The target is a PadR family transcriptional regulator from Alphaproteobacteria.

Target sequence: METGGRGRRRVFDSGELRLVLLKLISDQPRHGYDLIRSIEELTGGEYSPSPGIVYPTLTLLQEMGHIREDDTGGGRKTFAITQDGAVFLAQNKTVVEALFERLAALGIERARTDRMPIRRAMGNLRTVLIHRLGREQVSAETLHQITAILDDAAQRIERL

Starting minibinder sequence: MDWEQLRRVIERVIRLVMRLIDRMEEEIDRAPISPEEKEELKRDIREVKEELREWRRDFRRIFRRKERRERQ

Structure prediction before any mutation:
Amino acid sequence: METGGRGRRRVFDSGELRLVLLKLISDQPRHGYDLIRSIEELTGGEYSPSPGIVYPTLTLLQEMGHIREDDTGGGRKTFAITQDGAVFLAQNKTVVEALFERLAALGIERARTDRMPIRRAMGNLRTVLIHRLGREQVSAETLHQITAILDDAAQRIERL
Amino acid sequence: MDWEQLRRVIERVIRLVMRLIDRMEEEIDRAPISPEEKEELKRDIREVKEELREWRRDFRRIFRRKERRERQ
């Protein structure tokens, strides 16, 4: 059951995830973990499907005859698209394009809302300064070095 | 003396970051996004501004303590 009311949206249903994985494998043969990483990268970290969802979906694609195991050695399975998979992908071209537009939009949305990195940077700086300056003894050399660092940062910020 | 210079630079950095955050808030007011999204982003901005004000208070307390110890 979906957790509506917490402000989270379901990203893809099982049929949609199937098409996303098939397209990624079509672009190049991949390990299952590479597929998870690829989706995470496309969305800037907003969405990362679990192995517990991805691997059963890959098994289904295999059973449907759309992908096959590629014997690349090393003990990890690499998946490659079959001719039937390529036909199926082409039959669903419009849906696939829309799905990848949604993935890219999540990545763009993440980049826009990540304008709060300044909050994290200021918080980290505050913590370090409080700890360093809160010690009972702080040398004059340390005070001068910290002052110079912050003064340089302020000058660089003002030039932006 | 040295503590006063550091205090002034820290205040300057905080002031500069406050100005940047004010500009971000203006951009949000004009952004073509829903009123609900605007309010959520503006709430985040208010929280950051309050955190920066707490920064000032924390450092003022530290500097007063250090200035007193130098005199003693």
């Amino acid at each position: 059951m979906e957790t509506g009311g917490r402000g989270r949206r379901r990203v893809f249903d099982s049929g949609e995830l199937r098409l996303v994985l098939l397209k990624l494998i079509s672009d190049q043969p991949r390990h299952g973990y590479d597929l998870i990483r690829s989706i995470e990268e496309l969305t800037g970290g907003e969405y990362s499907p679990s192995p517990g969802i991805v691997y059963p979906t890959l098994t289904l694609l295999q059973e449907m005859g759309h992908i096959r195991e590629d014997d690349t050695g090393g003990g990890r399975k690499t998946f490659a698209i079959t001719q039937d998979g390529a036909v199926f992908l082409a039959q669903n071209k419009t849906v696939v394009e829309a799905l990848f537009e949604r993935l890219a939009a999540l990545g763009i949305e993440r980049a826009r809302t990540d304008r709060m990195p300044i909050r994290r940077a200021m918080g980290n700086l505050r913590t370090v300064l409080i700890h360093r300056l809160g010690r009972e003894q702080v040398s004059a050399e340390t005070l001068h070095q910290i002052t110079a660092i912050l003064d340089d940062a302020a000058q660089r910020i003002e030039r932006l | 003396m040295d503590w006063e210079q550091l205090r002034r630079v820290i205040e300057r950095v905080i002031r500069l970051v406050m100005r940047l955050i004010d500009r971000m808030e203006e951009e949000i007011d004009r952004a073509p996004i829903s009123p609900e999204e605007k309010e959520e982003l503006k709430r985040d901005i208010r929280e950051v501004k309050e955190e920066l004000r707490e920064w000032r208070r924390d450092f003022r307390r530290i500097f007063r303590r250090k200035e007193r110890r130098e005199r003693q």

All structures and outcomes described here are computational predictions, untested by experiment.

The first step mutates the binder's Ile10 to Arg and Leu16 to Val. In the starting design, which serves as the baseline, Ile10 rests on the target's Leu150, and Leu16 on its Ala154, Ile157 and Glu158 (all residues numbered above 100 are the target's). The variant ranks worse and is dropped. Val16 keeps Ile157 and Glu158 but loses Ala154, while Arg10 finds no stable partner. Placing a charge where a hydrophobic side chain met Leu150 is a likely cost.

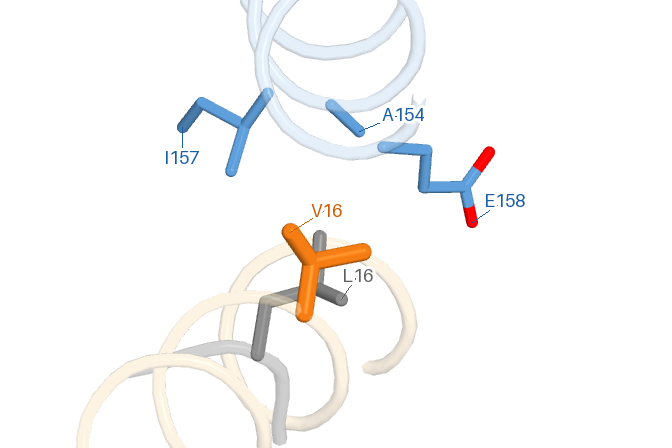
Leu16 to Val beside Ala154, Ile157 and Glu158, with the old side chain in gray, the new one in orange and target residues in blue. Here and below, any dashes link polar atoms that lie close in one sampled model; only those that persist from model to model count as bonds in the text.

The second step changes Asp2 to Ser and Leu16 to Pro, replacing a hydrogen-bond partner of His144 and the leucine that covers Ala154, Ile157 and Glu158. This design is predicted to bind worse, so the baseline stands. Ser2 only grazes Leu143, and Pro16 retains just Ile157. Proline lacks a backbone amide hydrogen and probably also disturbs the binder's first helix.

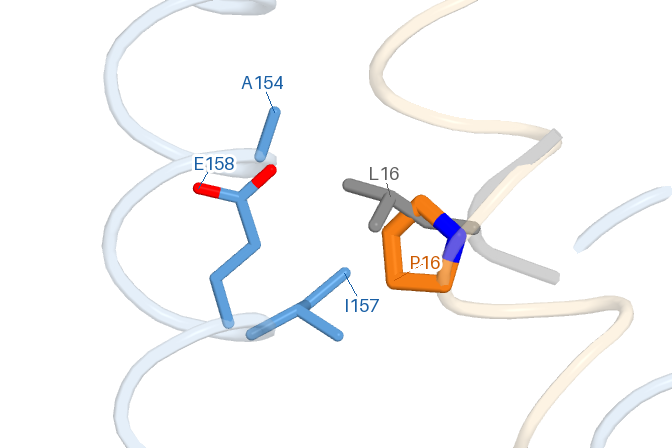
Leu16 to Pro, with the target's Ala154, Ile157 and Glu158.

Next come Gln5 to Met and Val48 to Leu. Gln5 brushes Thr147, while Val48, in the binder's second helix, lies against Met116 and Arg119. The ranking is essentially unchanged, and neither mutation is kept. Both new residues repeat the contacts of the old ones, suggesting some tolerance here, although Ile10 loses Leu150 and Val17 loses Ile118.

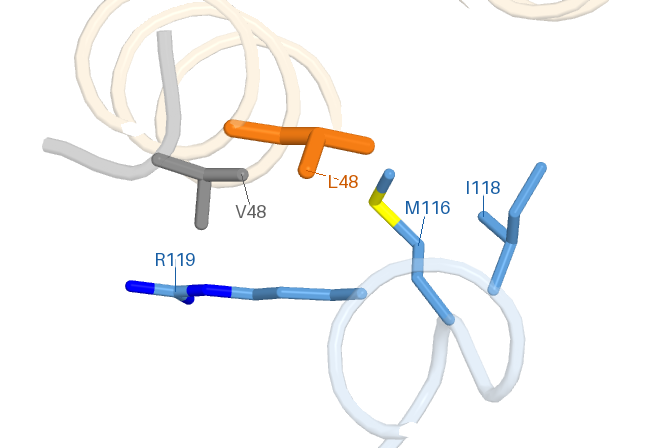
Val48 to Leu near the target's Met116, Ile118 and Arg119.

The fourth step combines Trp3 to Ile with Glu51 to Tyr. Trp3 spans Leu133, Val138 and Leu143, and Glu51 forms a salt bridge with Arg119. The pair underperforms in silico and is discarded. Ile3 makes only faint contact with Leu143, and Tyr51 lies on Gly123 instead of Arg119. Either the uncovered hydrophobic patch or the lost charge pair could be responsible.

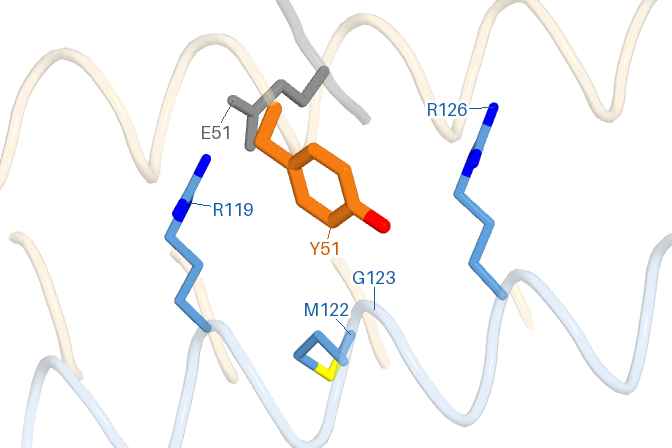
Glu51 to Tyr among the target's Arg119, Met122, Gly123 and Arg126.

In the fifth step, Leu6 to Ser alters a residue seated on Leu133 and Thr147, and Asp44 to Ser one that skims Met116. By the model, this design is less likely to bind. Ser6 meets Leu143 and hydrogen-bonds to Thr147, while Ser44 has no lasting contact. Neither position 6 nor Trp3 now covers Leu133, and Asp2 leaves His144, so the new hydrogen bond appears a poor substitute for leucine's packing.

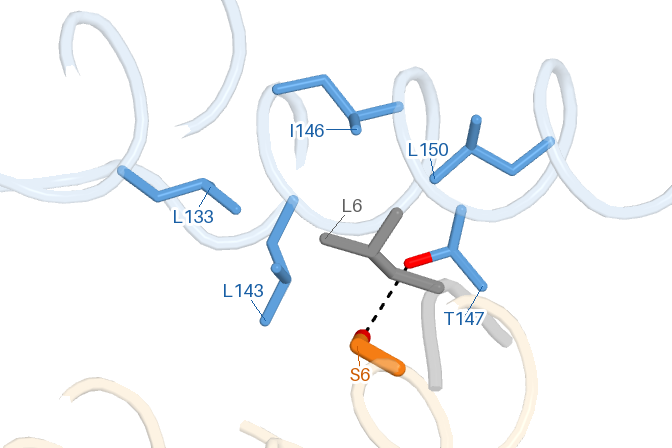
Leu6 to Ser, with the target's Leu133, Leu143, Ile146, Thr147 and Leu150.

Still working from the starting design, the sixth step makes Leu16 to Asn, over Ala154, Ile157 and Glu158, and Asp44 to Glu, at the fringe of Met116. The result ranks level with the baseline and is not adopted. Asn16 hydrogen-bonds to Glu158 and the backbone of Ala154, and Glu44 pairs with Arg115 while resting on Met116. These gains may be offset elsewhere, as Asp2 loses His144 and Ile62 loses Ile130.

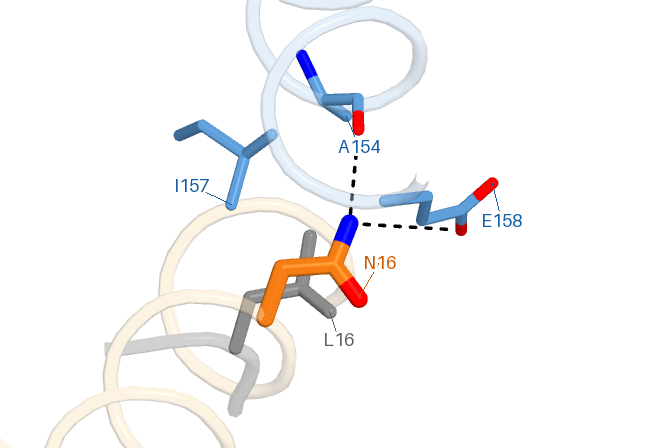
Leu16 to Asn beside the target's Ala154, Ile157 and Glu158.

The seventh step introduces Arg12 to Leu and Leu20 to Trp. Arg12 lies across Ala154 and forms salt bridges with Asp151 and Glu158, whereas Leu20 hardly reaches Ile118. The change is predicted to diminish binding and is rejected. Leu12 keeps only Ala154, and Trp20 engages Ile118 no more than leucine did. The likeliest cause is that the acidic target residues lose their positive partner.

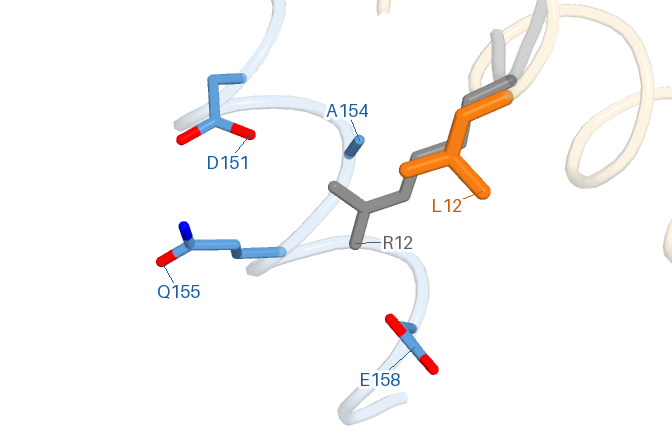
Arg12 to Leu, with the target's Asp151, Ala154, Gln155 and Glu158.

Leu6 to Gly and Arg12 to Asn follow, affecting the packing on Leu133 and Thr147 and the salt bridges to Asp151 and Glu158. The design ranks worse than the baseline. Gly6 and Asn12 are left with glancing contacts, to Thr147 and Ala154 respectively. Both losses plausibly matter, and glycine's flexibility may loosen the helix as well.

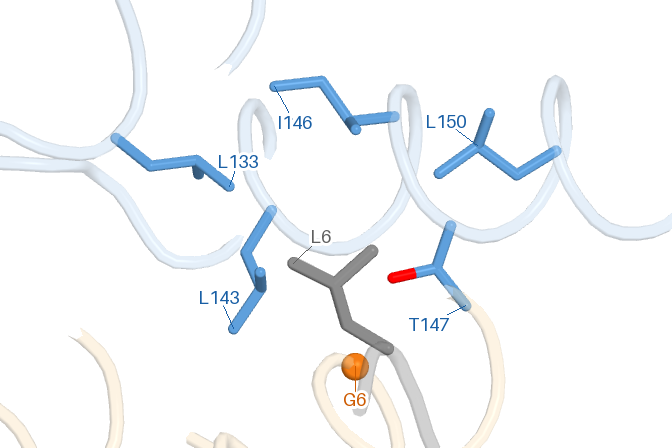
Leu6 to Gly near the target's Leu133, Leu143, Ile146, Thr147 and Leu150.

The ninth step mutates Asp2 to Leu and Leu41 to Arg. Asp2 hydrogen-bonds to His144, and Leu41 lightly touches Arg115. This variant outperforms the starting design in silico and becomes the baseline. Leu2 settles on Ala140 and Leu143, while Arg41 holds no steady contact. Extending the hydrophobic surface next to Trp3 is the more evident explanation, although the mutations are not tested separately.

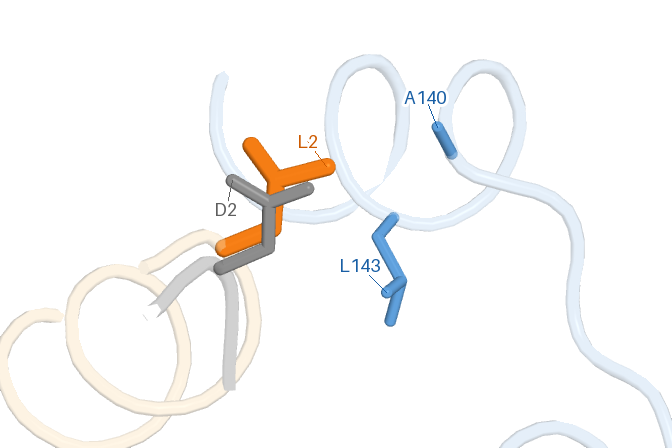
Asp2 to Leu beside the target's Ala140 and Leu143, with the old binder laid onto the new pose.

On this baseline, the tenth step makes Arg30 to Tyr and Ile62 to Lys. Arg30 has no consistent target partner, and Ile62 here only skirts Ile130 and Leu133. Predicted binding stays about the same, and the mutations are left behind. Tyr30 is likewise unengaged and Lys62 just reaches Ile130, as might be expected of peripheral positions.

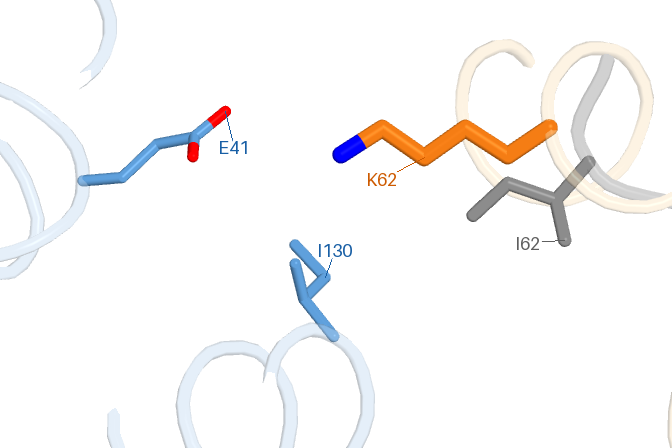
Ile62 to Lys with the target's Glu41 and Ile130, the old binder superimposed on the new pose.

The eleventh step pairs Val48 to Ala with Trp55 to Phe. Val48 contacts Met116 and Arg119, and Trp55 lies on Met122, Leu125 and Arg126. Together the mutations are predicted to boost binding, and both are carried forward. The smaller residues keep those partners, and Phe55 adds Leu129. Nearby, Glu54 gains a salt bridge with Arg126, Asp58 meets Ile130 and Phe59 meets Leu133, suggesting that reduced bulk lets the second helix seat more closely.

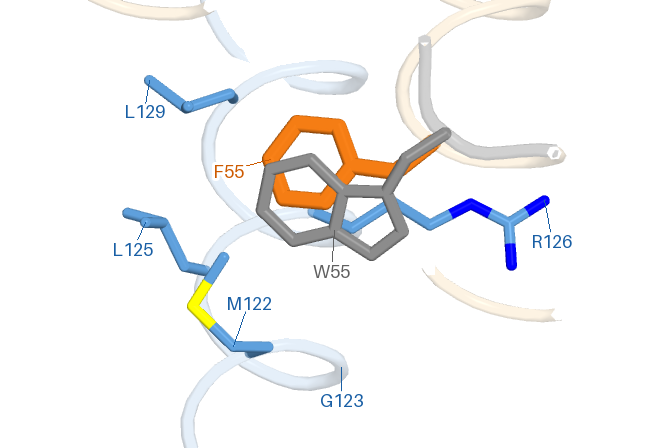
Trp55 to Phe among the target's Met122, Gly123, Leu125, Arg126 and Leu129.

The twelfth step changes Asp44 to Trp and Glu51 to Trp. In the current baseline these acids form salt bridges with Arg115 and Arg119, respectively. The variant is predicted to bind worse and is set aside. Trp44 leans on Arg115 and Met116, and Trp51 on Met122, Gly123 and Arg126, but Glu54 loses its bridge to Arg126 and Phe55 loses Leu125 and Leu129. The large rings seem to sacrifice charge pairing while displacing their neighbors.

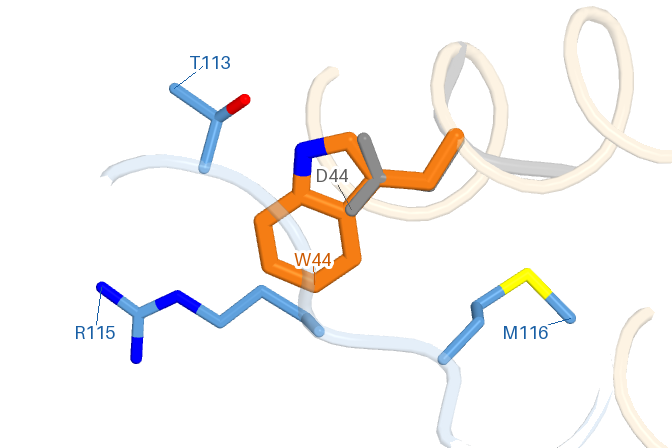
Asp44 to Trp near the target's Thr113, Arg115 and Met116, with the old binder overlaid on the new pose.

Val13 to Tyr and Leu52 to Met make up the thirteenth step. Val13 sits loosely among Met122, Leu150 and Ala154, and Leu52 rests on Met122. The design ranks far worse, leaving the baseline in place. Tyr13 reaches Met122 and Leu125, and Met52 keeps Met122, while Arg12 loses Ala154 and Phe55 loses Leu129. Tyrosine may be too large or polar for this site, though the contacts alone do not explain so steep a fall.

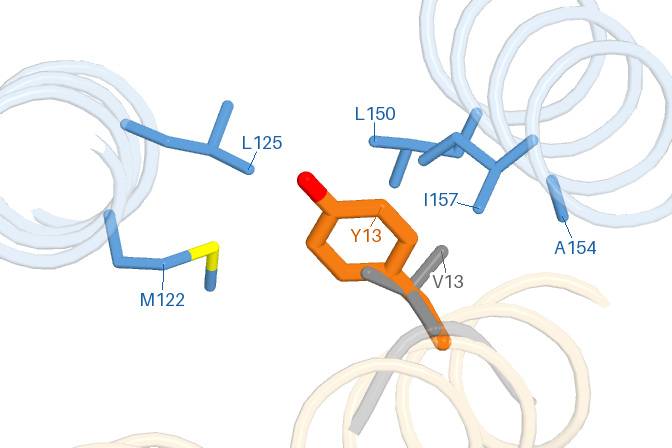
Val13 to Tyr, with the target's Met122, Leu125, Leu150, Ala154 and Ile157.

The fourteenth step mutates Leu6 to Tyr and Val9 to Thr. Leu6 touches Leu133 and Thr147, and Val9 touches Thr147, Leu150 and Asp151. By the model, the result is far less likely to bind, and it is discarded. Tyr6 adds Leu143 and Ile146, and Thr9 hydrogen-bonds to Asp151, which loses its salt bridge with Arg12. Crowding by the ring or competition for Asp151 may outweigh the added contacts.

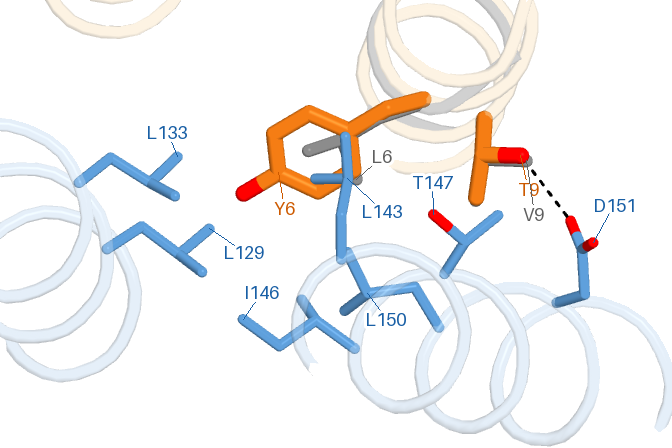
Leu6 to Tyr and Val9 to Thr, with target residues including Leu133, Leu143, Ile146, Thr147 and Asp151.

In the fifteenth step, Arg12 to Tyr replaces the partner of Asp151 and Glu158, and Val17 to Met changes a residue lying on Ile118 and Met122. The combination underperforms the baseline in silico. Tyr12 keeps Ala154 and hydrogen-bonds to Glu158, and Met17 retains valine's contacts. Although the binder's Arg19 takes up a salt bridge with Glu158, the one to Asp151 is not replaced, which may account for the decline.

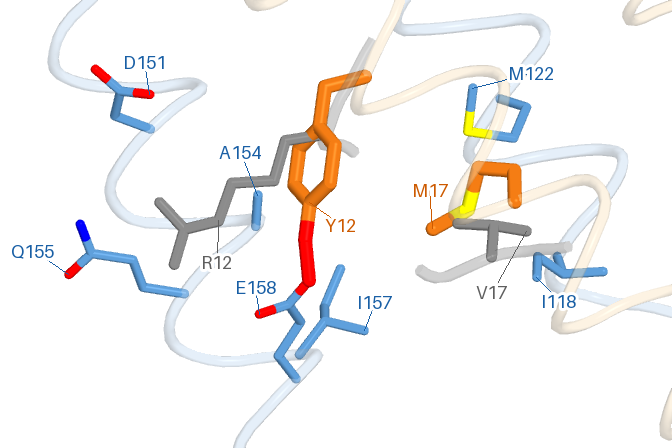
Arg12 to Tyr and Val17 to Met, with target residues including Ile118, Met122, Asp151, Ala154 and Glu158.

The sixteenth step tries Val13 to Ile, in the loose site among Met122, Leu150 and Ala154, with Val17 to Tyr, over Ile118 and Met122. It ranks worse and is not retained. Ile13 engages Leu150 and Tyr17 keeps valine's partners, but Ala48 loses Met116, Leu52 loses Met122 and Phe55 loses Leu125. Added bulk on the first helix may be lifting the second away from the target.

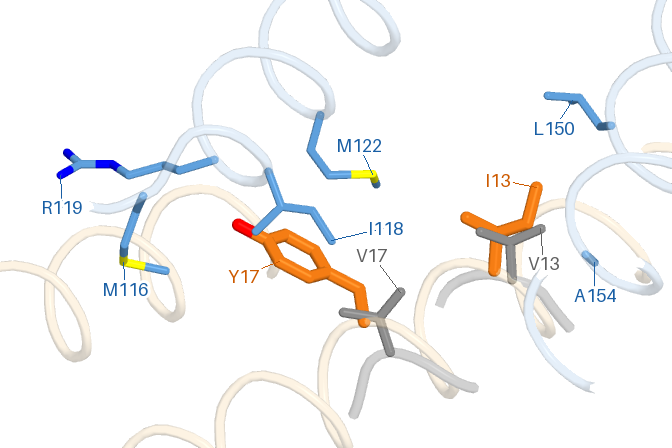
Val17 to Tyr and Val13 to Ile, with the target's Met116, Ile118, Arg119, Met122, Leu150 and Ala154.

Next are Ile45 to Tyr and Arg69 to Ala. Ile45 lies against Met116, and Arg69 in this baseline only brushes Glu136. The variant performs much like the baseline, which is kept. Tyr45 still meets Met116 and Ala69 makes no stable contact, so apparently little is gained or lost.

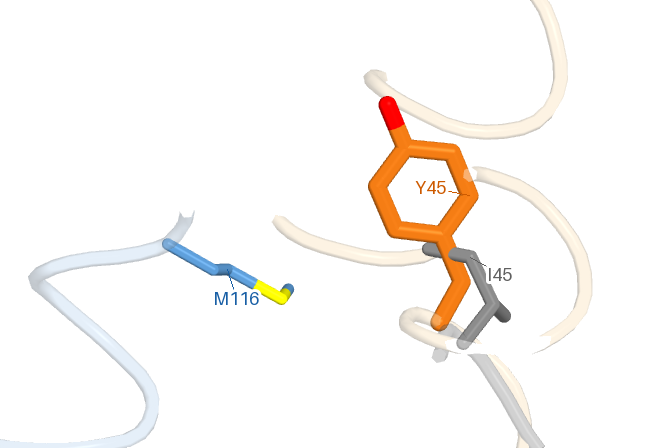
Ile45 to Tyr beside the target's Met116.

The eighteenth step makes Asp44 to Tyr and Glu51 to Gln, at the salt bridges with Arg115 and Arg119. Predicted binding diminishes, and both mutations are dropped. Tyr44 merely grazes Met116 and Arg119, Gln51 stays against Arg119 without a charge pair, and Glu54 loses its bridge to Arg126. Since glutamine nearly preserves glutamate's shape, the result hints that charge itself matters along this face.

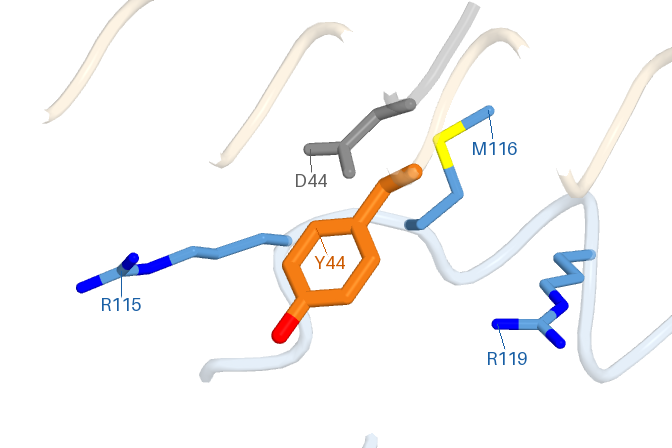
Asp44 to Tyr near the target's Arg115, Met116 and Arg119.

The nineteenth step combines Val13 to Leu with Leu16 to Ala. Val13 is in light contact with Met122, Leu150 and Ala154, and Leu16 now lies on Ala154 and Glu158. The design is predicted to bind better, and both mutations are kept. Leu13 fits against Ala153 and Ala154, Ala16 meets Ile157, and Arg12 adds packing against Glu158. Leucine may fill space that valine leaves open, with the smaller residue one helical turn away making room for it.

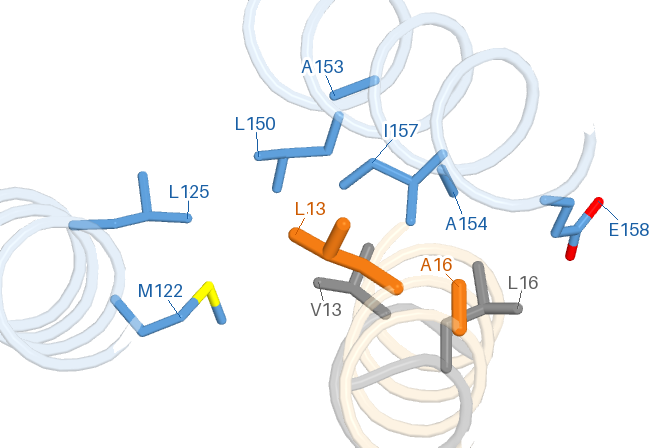
Val13 to Leu and Leu16 to Ala, with target residues including Ala153, Ala154, Ile157 and Glu158.

This design is the best overall, ranking far better than the start and having a confidently predicted interface. It carries Asp2 to Leu, Val13 to Leu, Leu16 to Ala, Leu41 to Arg, Val48 to Ala and Trp55 to Phe.

Final sequence: MLWEQLRRVIERLIRAVMRLIDRMEEEIDRAPISPEEKEERKRDIREAKEELREFRRDFRRIFRRKERRERQ

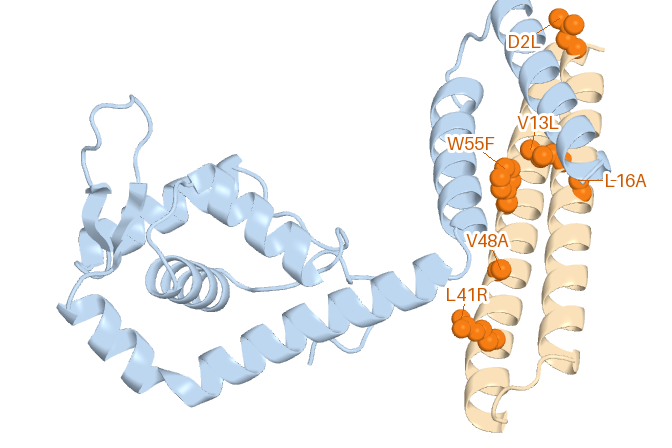
The final complex, with the target in pale blue, the binder in pale orange and side chains that differ from the start as orange spheres.

The predictions favor a binder whose two helices present closely fitted hydrophobic side chains bordered by complementary charges, although every preference is inferred from paired mutations. On the first helix, Leu2, Trp3 and Leu6 cover the target patch around Leu133, Val138, Ala140 and Leu143. Val9 and Ile10 continue over Leu150, and Val17 meets Ile118 and Met122. Leucine at position 13 is favored together with alanine at 16. On the second helix, alanine at 48 is favored together with phenylalanine at 55, which joins Leu52 and Phe59 along the surface from Met122 to Leu133.

Among the charges, the model prefers arginine at binder position 12, facing Asp151 and Glu158, and acids at 44 and 51, facing Arg115 and Arg119. Glu47, Glu54 and Asp58 supply further salt bridges to Arg119 and Arg126. Arg41 ends up near the like-charged Arg115, so its retention is no evidence that it helps. Binder positions 5, 30, 45, 62 and 69 appear tolerant of the mutations tried. The predictions argue against neutralizing positions 12, 44 and 51, shrinking Trp3 or Leu6, putting a charge at 10 or proline at 16, and placing tyrosine at 6, 13 or 17, even where the ring reaches more of the target.